User: The target is 4-carboxymuconolactone decarboxylase from Campylobacterales.

Target sequence: MQTNNFILSGILASAMLVCFTQGADLAQELTKEAKEIKGDSRIFSGEVRVTMLFEKNAWRDFSGARVHFSPKARSAWHTHPAGQTLIVTQGVIYTGTKDGIVYKAEAGESIACPPNVDHWHGAGLESSGTHIALTQYDKDSNVVWGQKLSDEEYLQAIKQTEKRK

Starting nanobody, numbered sequentially along the chain: EVQLVESGGGLVQAGGSLRLSCAASGRTDIIYSMGWFRQAPGKERTFVARITWSSGSTYYADSVKGRFTISRDNAKNTVYLQMNSLKPEDTAIYYCAARDAAYIGDEYHYWGQGTQVTVSS

Modelled complex:
Amino acid sequence: MQTNNFILSGILASAMLVCFTQGADLAQELTKEAKEIKGDSRIFSGEVRVTMLFEKNAWRDFSGARVHFSPKARSAWHTHPAGQTLIVTQGVIYTGTKDGIVYKAEAGESIACPPNVDHWHGAGLESSGTHIALTQYDKDSNVVWGQKLSDEEYLQAIKQTEKRK
Amino acid sequence: EVQLVESGGGLVQAGGSLRLSCAASGRTDIIYSMGWFRQAPGKERTFVARITWSSGSTYYADSVKGRFTISRDNAKNTVYLQMNSLKPEDTAIYYCAARDAAYIGDEYHYWGQGTQVTVSS
Repeated sequence: MQTNNFILSGILASAMLVCFTQGADLAQELTKEAKEIKGDSRIFSGEVRVTMLFEKNAWRDFSGARVHFSPKARSAWHTHPAGQTLIVTQGVIYTGTKDGIVYKAEAGESIACPPNVDHWHGAGLESSGTHIALTQYDKDSNVVWGQKLSDEEYLQAIKQTEKRK
Repeated sequence: EVQLVESGGGLVQAGGSLRLSCAASGRTDIIYSMGWFRQAPGKERTFVARITWSSGSTYYADSVKGRFTISRDNAKNTVYLQMNSLKPEDTAIYYCAARDAAYIGDEYHYWGQGTQVTVSS
């Protein structure tokens, strides 16, 4: 086996070395065991569950995560240097910007945030929500976290959304 | 907490090979991906390679593509960096780093102590 591998390696090893060194980034990617973890309290208020689905790689310049917000849970203020698209898969997701505009998205709907716009997203007062986040990179950065959204800011945002109904 | 311990550094002649290891311990359940960074004297620390824990997906800096291979052994909670065709410009302290699944972003939150790699001409 090993001696034959070295003789065959004169021919097959060149092909195998080329495959190992050049083809590794081009293989199909399967994520079978993505783990759901409690979101970090430095960037989330309330109960948030995060599943990182994929990272940037040699041919994909964006990341993917699934994020579940329990009632009243929400993110900190943040920006995305190259924008972000949320796809709501369950329940309801609210998202707001510093100008006070708040959108409510239900399962099947999507919201995209332009580059460098401060925003937050989270659940409603009595409802949960789950979204996929597709977040493009600007070079090596896809998010800049700011301060957590206060209870008062959150409650005001939800009330404003209800008034627009 | 996650602790990371590198090993396998040393002195090697140009064209040679080294294999670095990084063993993770502690709360390894929160690790989403692990990678290698390096810092040459007087320079900023730069990315070398990363492997995603759950998928085995890899990503390399252009400067090491085709020469370095990152791999993992999930049973040992260990990541390896096989460095082939080493050049004097690969001389640096090599750091293992891990990304926390609970903190969304591009930051690595856990770092090893570093291991020196010196490539002589």

Advisor: Every structure and binding outcome discussed here is a computational prediction, not a measurement.

User: What does S55D do in the binder's CDR2?

Advisor: S55D is predicted to weaken binding, so the parent sequence stays. Binder Ser55 rests against target Thr31, whereas the variant cannot be placed reliably on the target. Repulsion between the new aspartate and nearby target Glu29 is one possible cause.

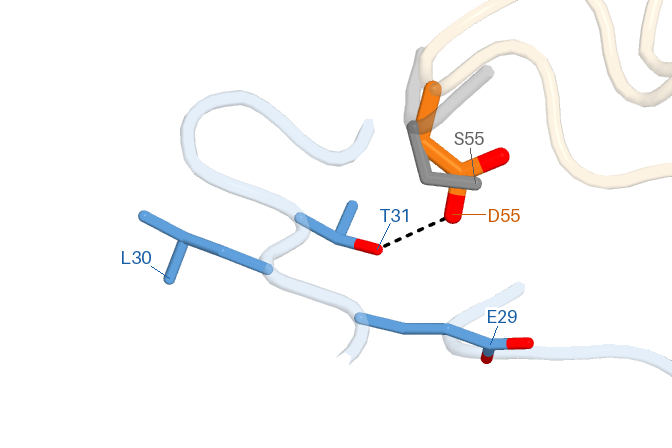
S55D near target Glu29 and Thr31, with the old side chain gray, the new one orange and target residues blue. The close-ups each come from a single predicted structure, whose polar contacts are dashed; only those that persist from model to model count as bonds in the text.

User: What about S55K together with Y59T?

Advisor: This pair is predicted to impair binding severely and is dropped. In the parent sequence, Ser55 meets target Thr31 and Tyr59 lies against target Asn57 and Ala58. The variant has no dependable bound arrangement. Threonine may be too small to replace the ring, but either substitution could be responsible.

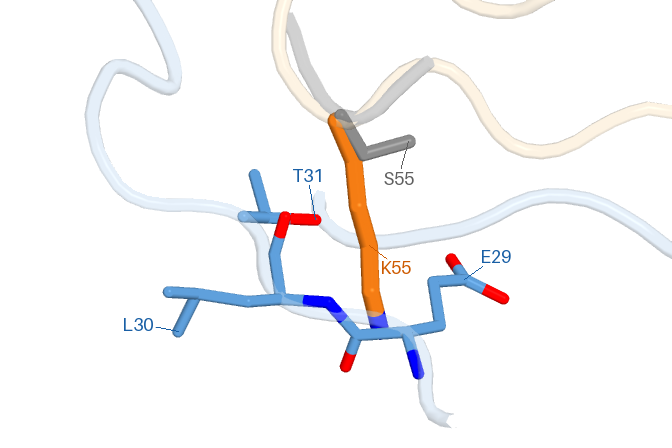
S55K, laid onto the parent's pose, beside target Glu29, Leu30 and Thr31.

User: How does Y59R fare with I104F in CDR3?

Advisor: Binding is predicted to weaken greatly, and neither is kept. Binder Ile104 sits against target Phe44 and Val50, and its backbone hydrogen-bonds to target Trp145. Phenylalanine might crowd this hydrophobic patch, while arginine puts a flexible, charged chain in place of the binder's Tyr59 ring. Without a trustworthy model of the complex, both explanations are tentative.

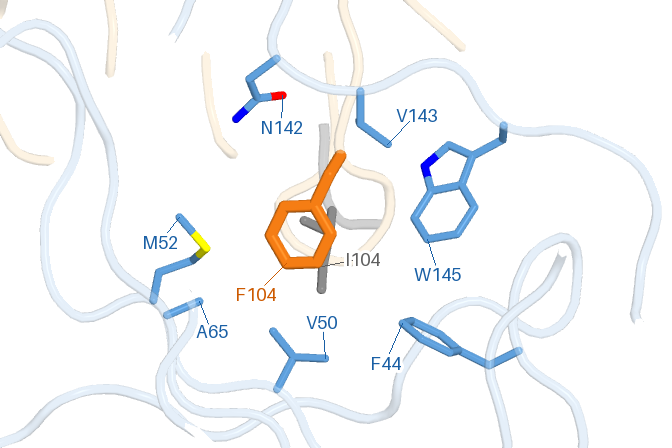
I104F among target Phe44, Val50, Met52 and Trp145.

User: What happens with D106Y?

Advisor: D106Y is predicted to impair binding, so the binder keeps Asp106. The aspartate only grazes target Tyr137, Asp140, Ser141 and Asn142, while tyrosine both packs against and hydrogen-bonds to Tyr137. However, binder Ser33 loses its hydrogen bond to target Glu55, and binder Ser55 leaves target Thr31. Accommodating the ring may shift the binder at a net cost.

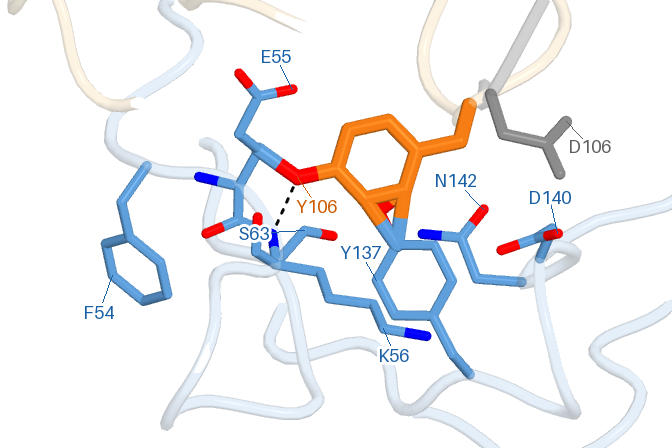
D106Y with target Glu55, Tyr137, Asp140 and Asn142.

User: And Y32F, in CDR1?

Advisor: Y32F is predicted to improve binding, and this variant becomes the parent sequence. Binder Tyr32 lies against target Met52 and Glu55 and hydrogen-bonds to the backbone of target Phe54. Phenylalanine gives up that bond, keeps the other contacts and packs against Phe54. This largely nonpolar spot seems to suit a plain ring, perhaps because burying a hydroxyl costs more than its bond repays.

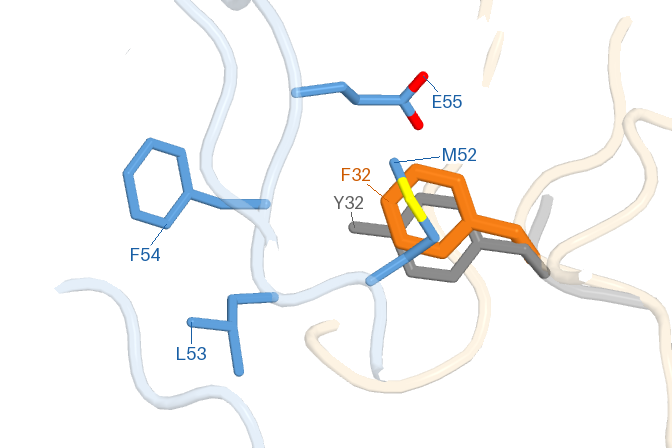
Y32F beside target Met52, Phe54 and Glu55.

User: What does the same exchange do at Y103F?

Advisor: Y103F leaves predicted binding essentially unchanged and is not adopted. Either ring at this CDR3 position contacts target Asp40, Arg42, Ile43 and Trp145, which suggests that the aromatic surface does the work and the hydroxyl adds little.

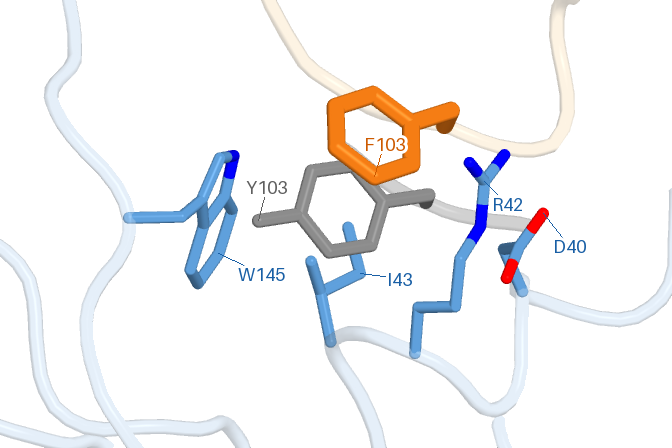
Y103F among target Asp40, Arg42, Ile43 and Trp145.

User: How about T52L with Y59F?

Advisor: Together they are predicted to weaken binding, so the parent sequence stands. Binder Phe59 preserves the tyrosine's contacts with target Lys56, Asn57 and Ala58. Binder Leu52 still touches target Glu55 but cannot make threonine's hydrogen bond to it. Glu55 also loses its hydrogen bond with binder Ser33 and its salt bridge with binder Arg50, and binder Ile30 leaves target Ile37. A carboxylate deprived of polar partners is a plausible cause, though T52L is not tested alone.

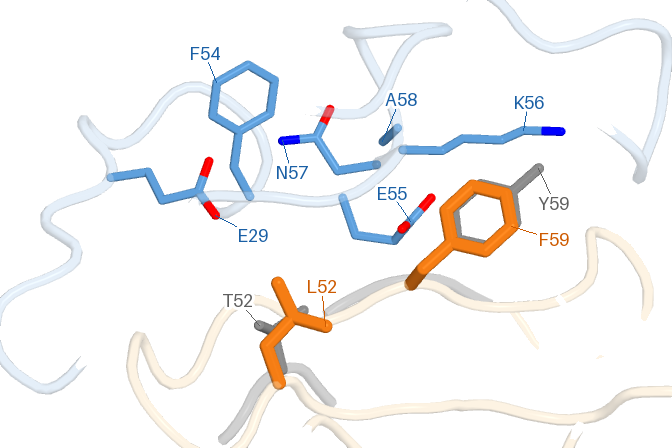
T52L and Y59F near target Glu55, Lys56, Asn57 and Ala58.

User: What is the effect of R50Y in CDR2?

Advisor: R50Y is predicted to impair binding and is set aside. Like arginine, tyrosine touches target Glu55 and hydrogen-bonds to the backbone of target Lys56, but it cannot form the salt bridge to Glu55. Binder Ser33 and Thr52 also lose their hydrogen bonds to that glutamate, and binder Ile30 parts from target Ile37. The positive charge may help organize this polar cluster.

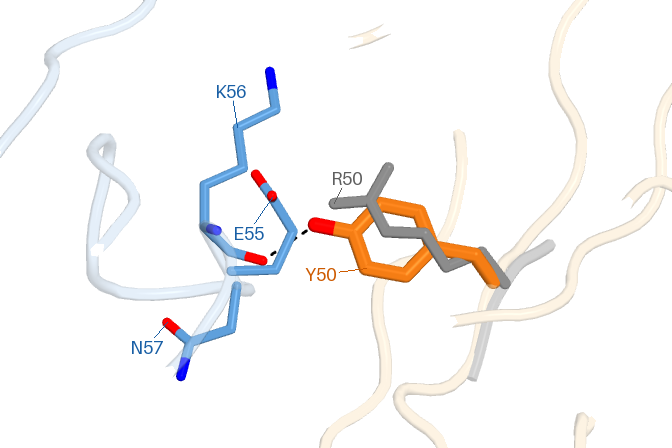
R50Y next to target Glu55, Lys56 and Asn57.

User: What comes of combining S54D and S55N?

Advisor: Predicted binding is about the same, and neither is carried forward. Binder Ser54 has a backbone hydrogen bond with target Lys32 and touches Ala34; aspartate contacts target Glu33 instead. Binder Asn55 adds hydrogen bonds to target Glu29 and Thr31, which serine only rests against. Elsewhere, binder Ser57 gains a hydrogen bond to target Asn57, while binder Ile30 loses target Ile37. The gains and losses may cancel.

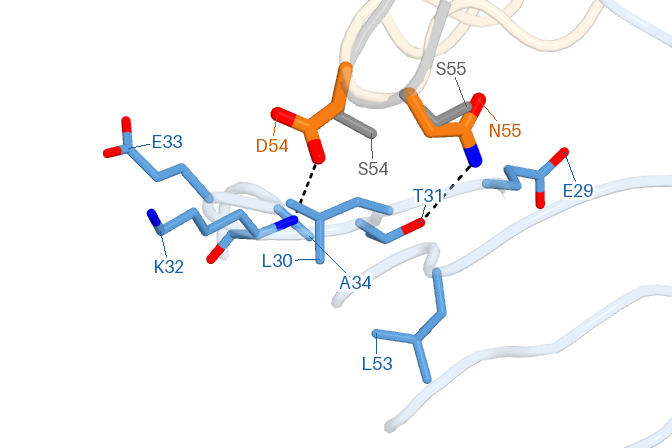
S54D and S55N along target Glu29, Thr31, Lys32, Glu33 and Ala34.

User: And I104N?

Advisor: This substitution is predicted to weaken binding, so isoleucine stays. Binder Ile104 contacts target Phe44, Val50 and Met52. Asparagine retains the latter two but loses Phe44 and the backbone hydrogen bond to target Trp145, and binder Ser55 slips off target Thr31. A polar amide is probably a poor match for this hydrophobic patch.

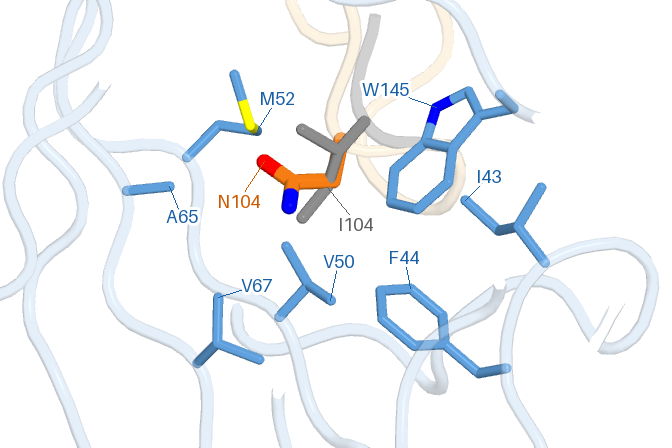
I104N among target Phe44, Val50, Met52 and Trp145.

User: What do Y59K and A102H do together?

Advisor: They are predicted to impair binding sharply and are discarded. Binder Ala102 sits against target Gly39 and pairs its backbone with that of target Asp40, an approach that may leave little room for histidine. Lysine also removes the binder ring covering target Lys56 to Ala58. No reliable complex emerges, and the two effects cannot be separated.

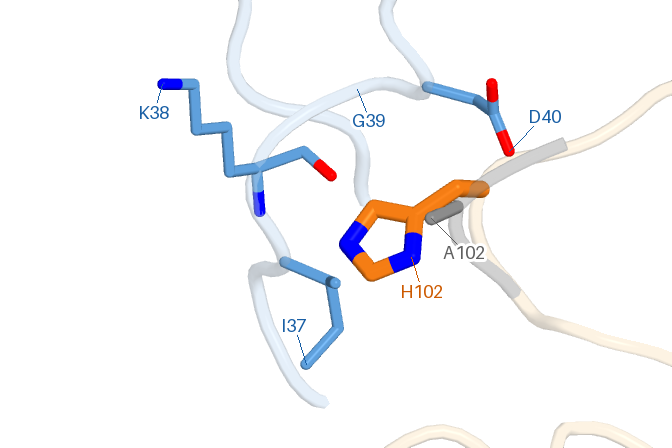
A102H, laid onto the parent's pose, by target Ile37, Lys38, Gly39 and Asp40.

User: What about S33I with W53L?

Advisor: This variant is predicted to strengthen binding and becomes the parent sequence, retaining Y32F. Binder Ile33 packs against target Glu55 where serine made a hydrogen bond. Neither tryptophan nor leucine at binder position 53 touches the target consistently. Binder Arg99 gains a hydrogen bond to target Tyr137, while Glu55 loses its packing with binder Arg50 and its hydrogen bond with binder Thr52. Isoleucine may fit well against the glutamate's carbon chain, but the credit belongs to the pair.

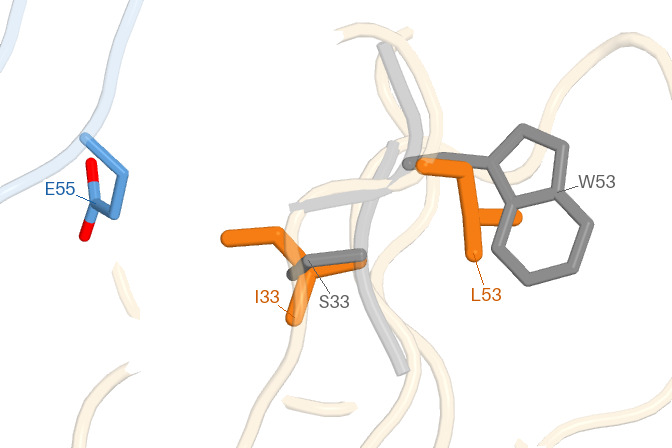
S33I and W53L with target Glu55.

User: How does S57G fare?

Advisor: S57G makes no appreciable difference to predicted binding, so serine remains. Binder Ser57 touches and hydrogen-bonds to target Glu29, whereas glycine has no persistent contact. That bond seems to be worth little, perhaps because water can replace it.

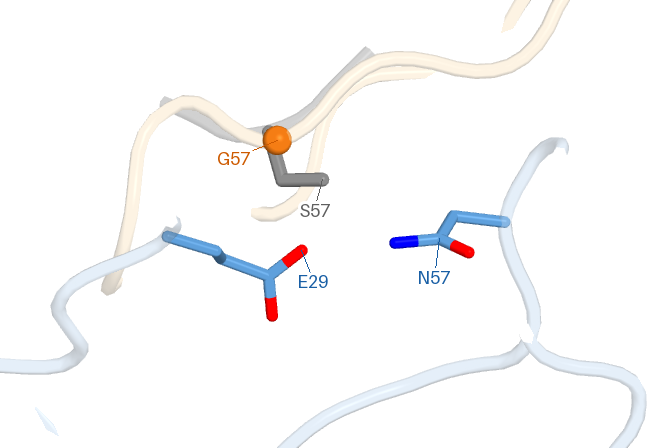
S57G near target Glu29 and Asn57.

User: What happens with S55G and A102P?

Advisor: Binding is predicted to weaken drastically, and the parent sequence is retained. Binder Ser55 touches target Thr31, and binder Ala102 lies against target Gly39 and Asp40; the variant's placement is too uncertain to give contacts. Proline restricts the backbone and lacks an amide hydrogen, so it could disrupt the backbone pairing with Asp40. Glycine might also loosen CDR2.

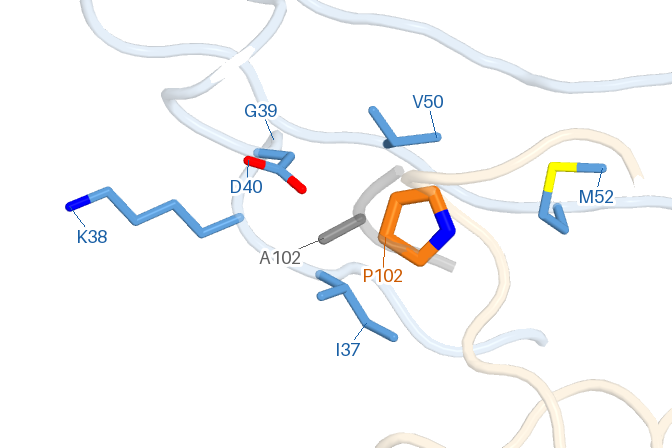
A102P beside target Ile37, Gly39 and Asp40.

User: And A102N with Y103F?

Advisor: The combination is predicted to impair binding greatly and is not kept. Binder Asn102 preserves the backbone bond with target Asp40 but packs against target Ile37 instead of Gly39 and Asp40. Binder Phe103 keeps the tyrosine's contacts. Binder Ile104 loses target Met52, and binder Asp100 moves away from the like-charged Asp40. Since Y103F alone is neutral in an earlier parent sequence, A102N is the likelier cause, although these contacts hardly explain so large an effect.

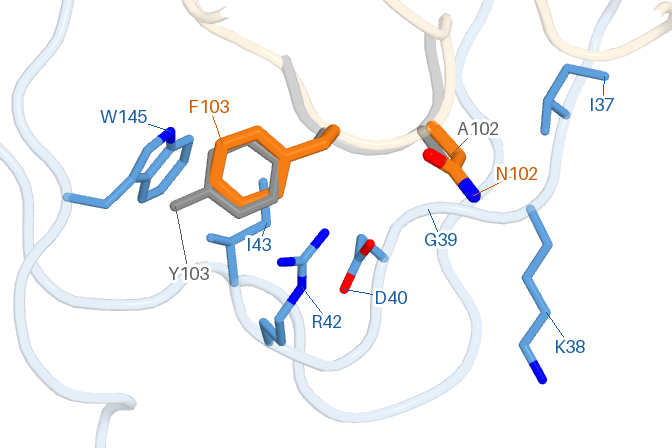
A102N and Y103F with target Ile37, Gly39, Asp40, Arg42 and Trp145.

User: Which design is best overall, and what does this target want?

Advisor: The best design carries Y32F, S33I and W53L: EVQLVESGGGLVQAGGSLRLSCAASGRTDIIFIMGWFRQAPGKERTFVARITLSSGSTYYADSVKGRFTISRDNAKNTVYLQMNSLKPEDTAIYYCAARDAAYIGDEYHYWGQGTQVTVSS

Together these substitutions are predicted to improve binding greatly over the starting nanobody, with moderate confidence in the modelled interface.

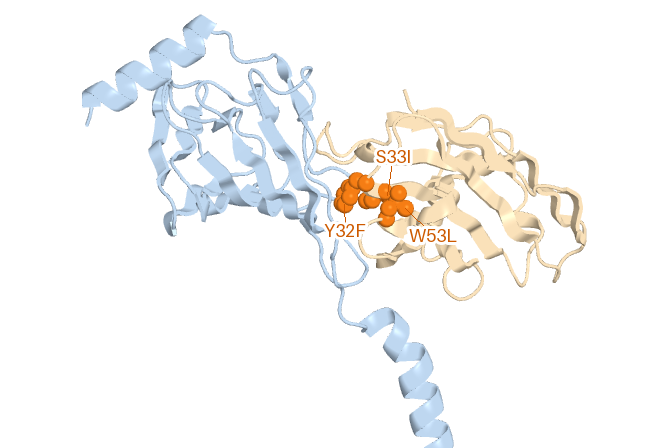
The final complex, with the target pale blue, the binder pale orange and side chains that differ from the start as orange spheres.

In the binder's CDR3, the predictions favor small Ala102 against target Gly39 and Asp40, an aromatic ring at 103 by target Arg42, Ile43 and Trp145, and aliphatic Ile104 on target Phe44, Val50 and Met52. In CDR1, they favor Phe32 beside target Met52, and Ile33, seen only with binder Leu53, against target Glu55.

Around Glu55, they favor keeping binder Arg50 and Thr52, although in the final model the salt bridge comes from binder Arg99, and Arg50 bonds to the target's Lys56 backbone. A ring at binder position 59 appears to suit target Lys56 to Ala58, while the hydrogen bond from binder Ser57 looks dispensable.

In the binder, the predictions disfavor aspartate at 55, asparagine at 104 and tyrosine at 50 or 106. Every variant that replaces Ala102 or removes the ring at 59 fares far worse, so both changes are best avoided, though that evidence comes entirely from paired substitutions.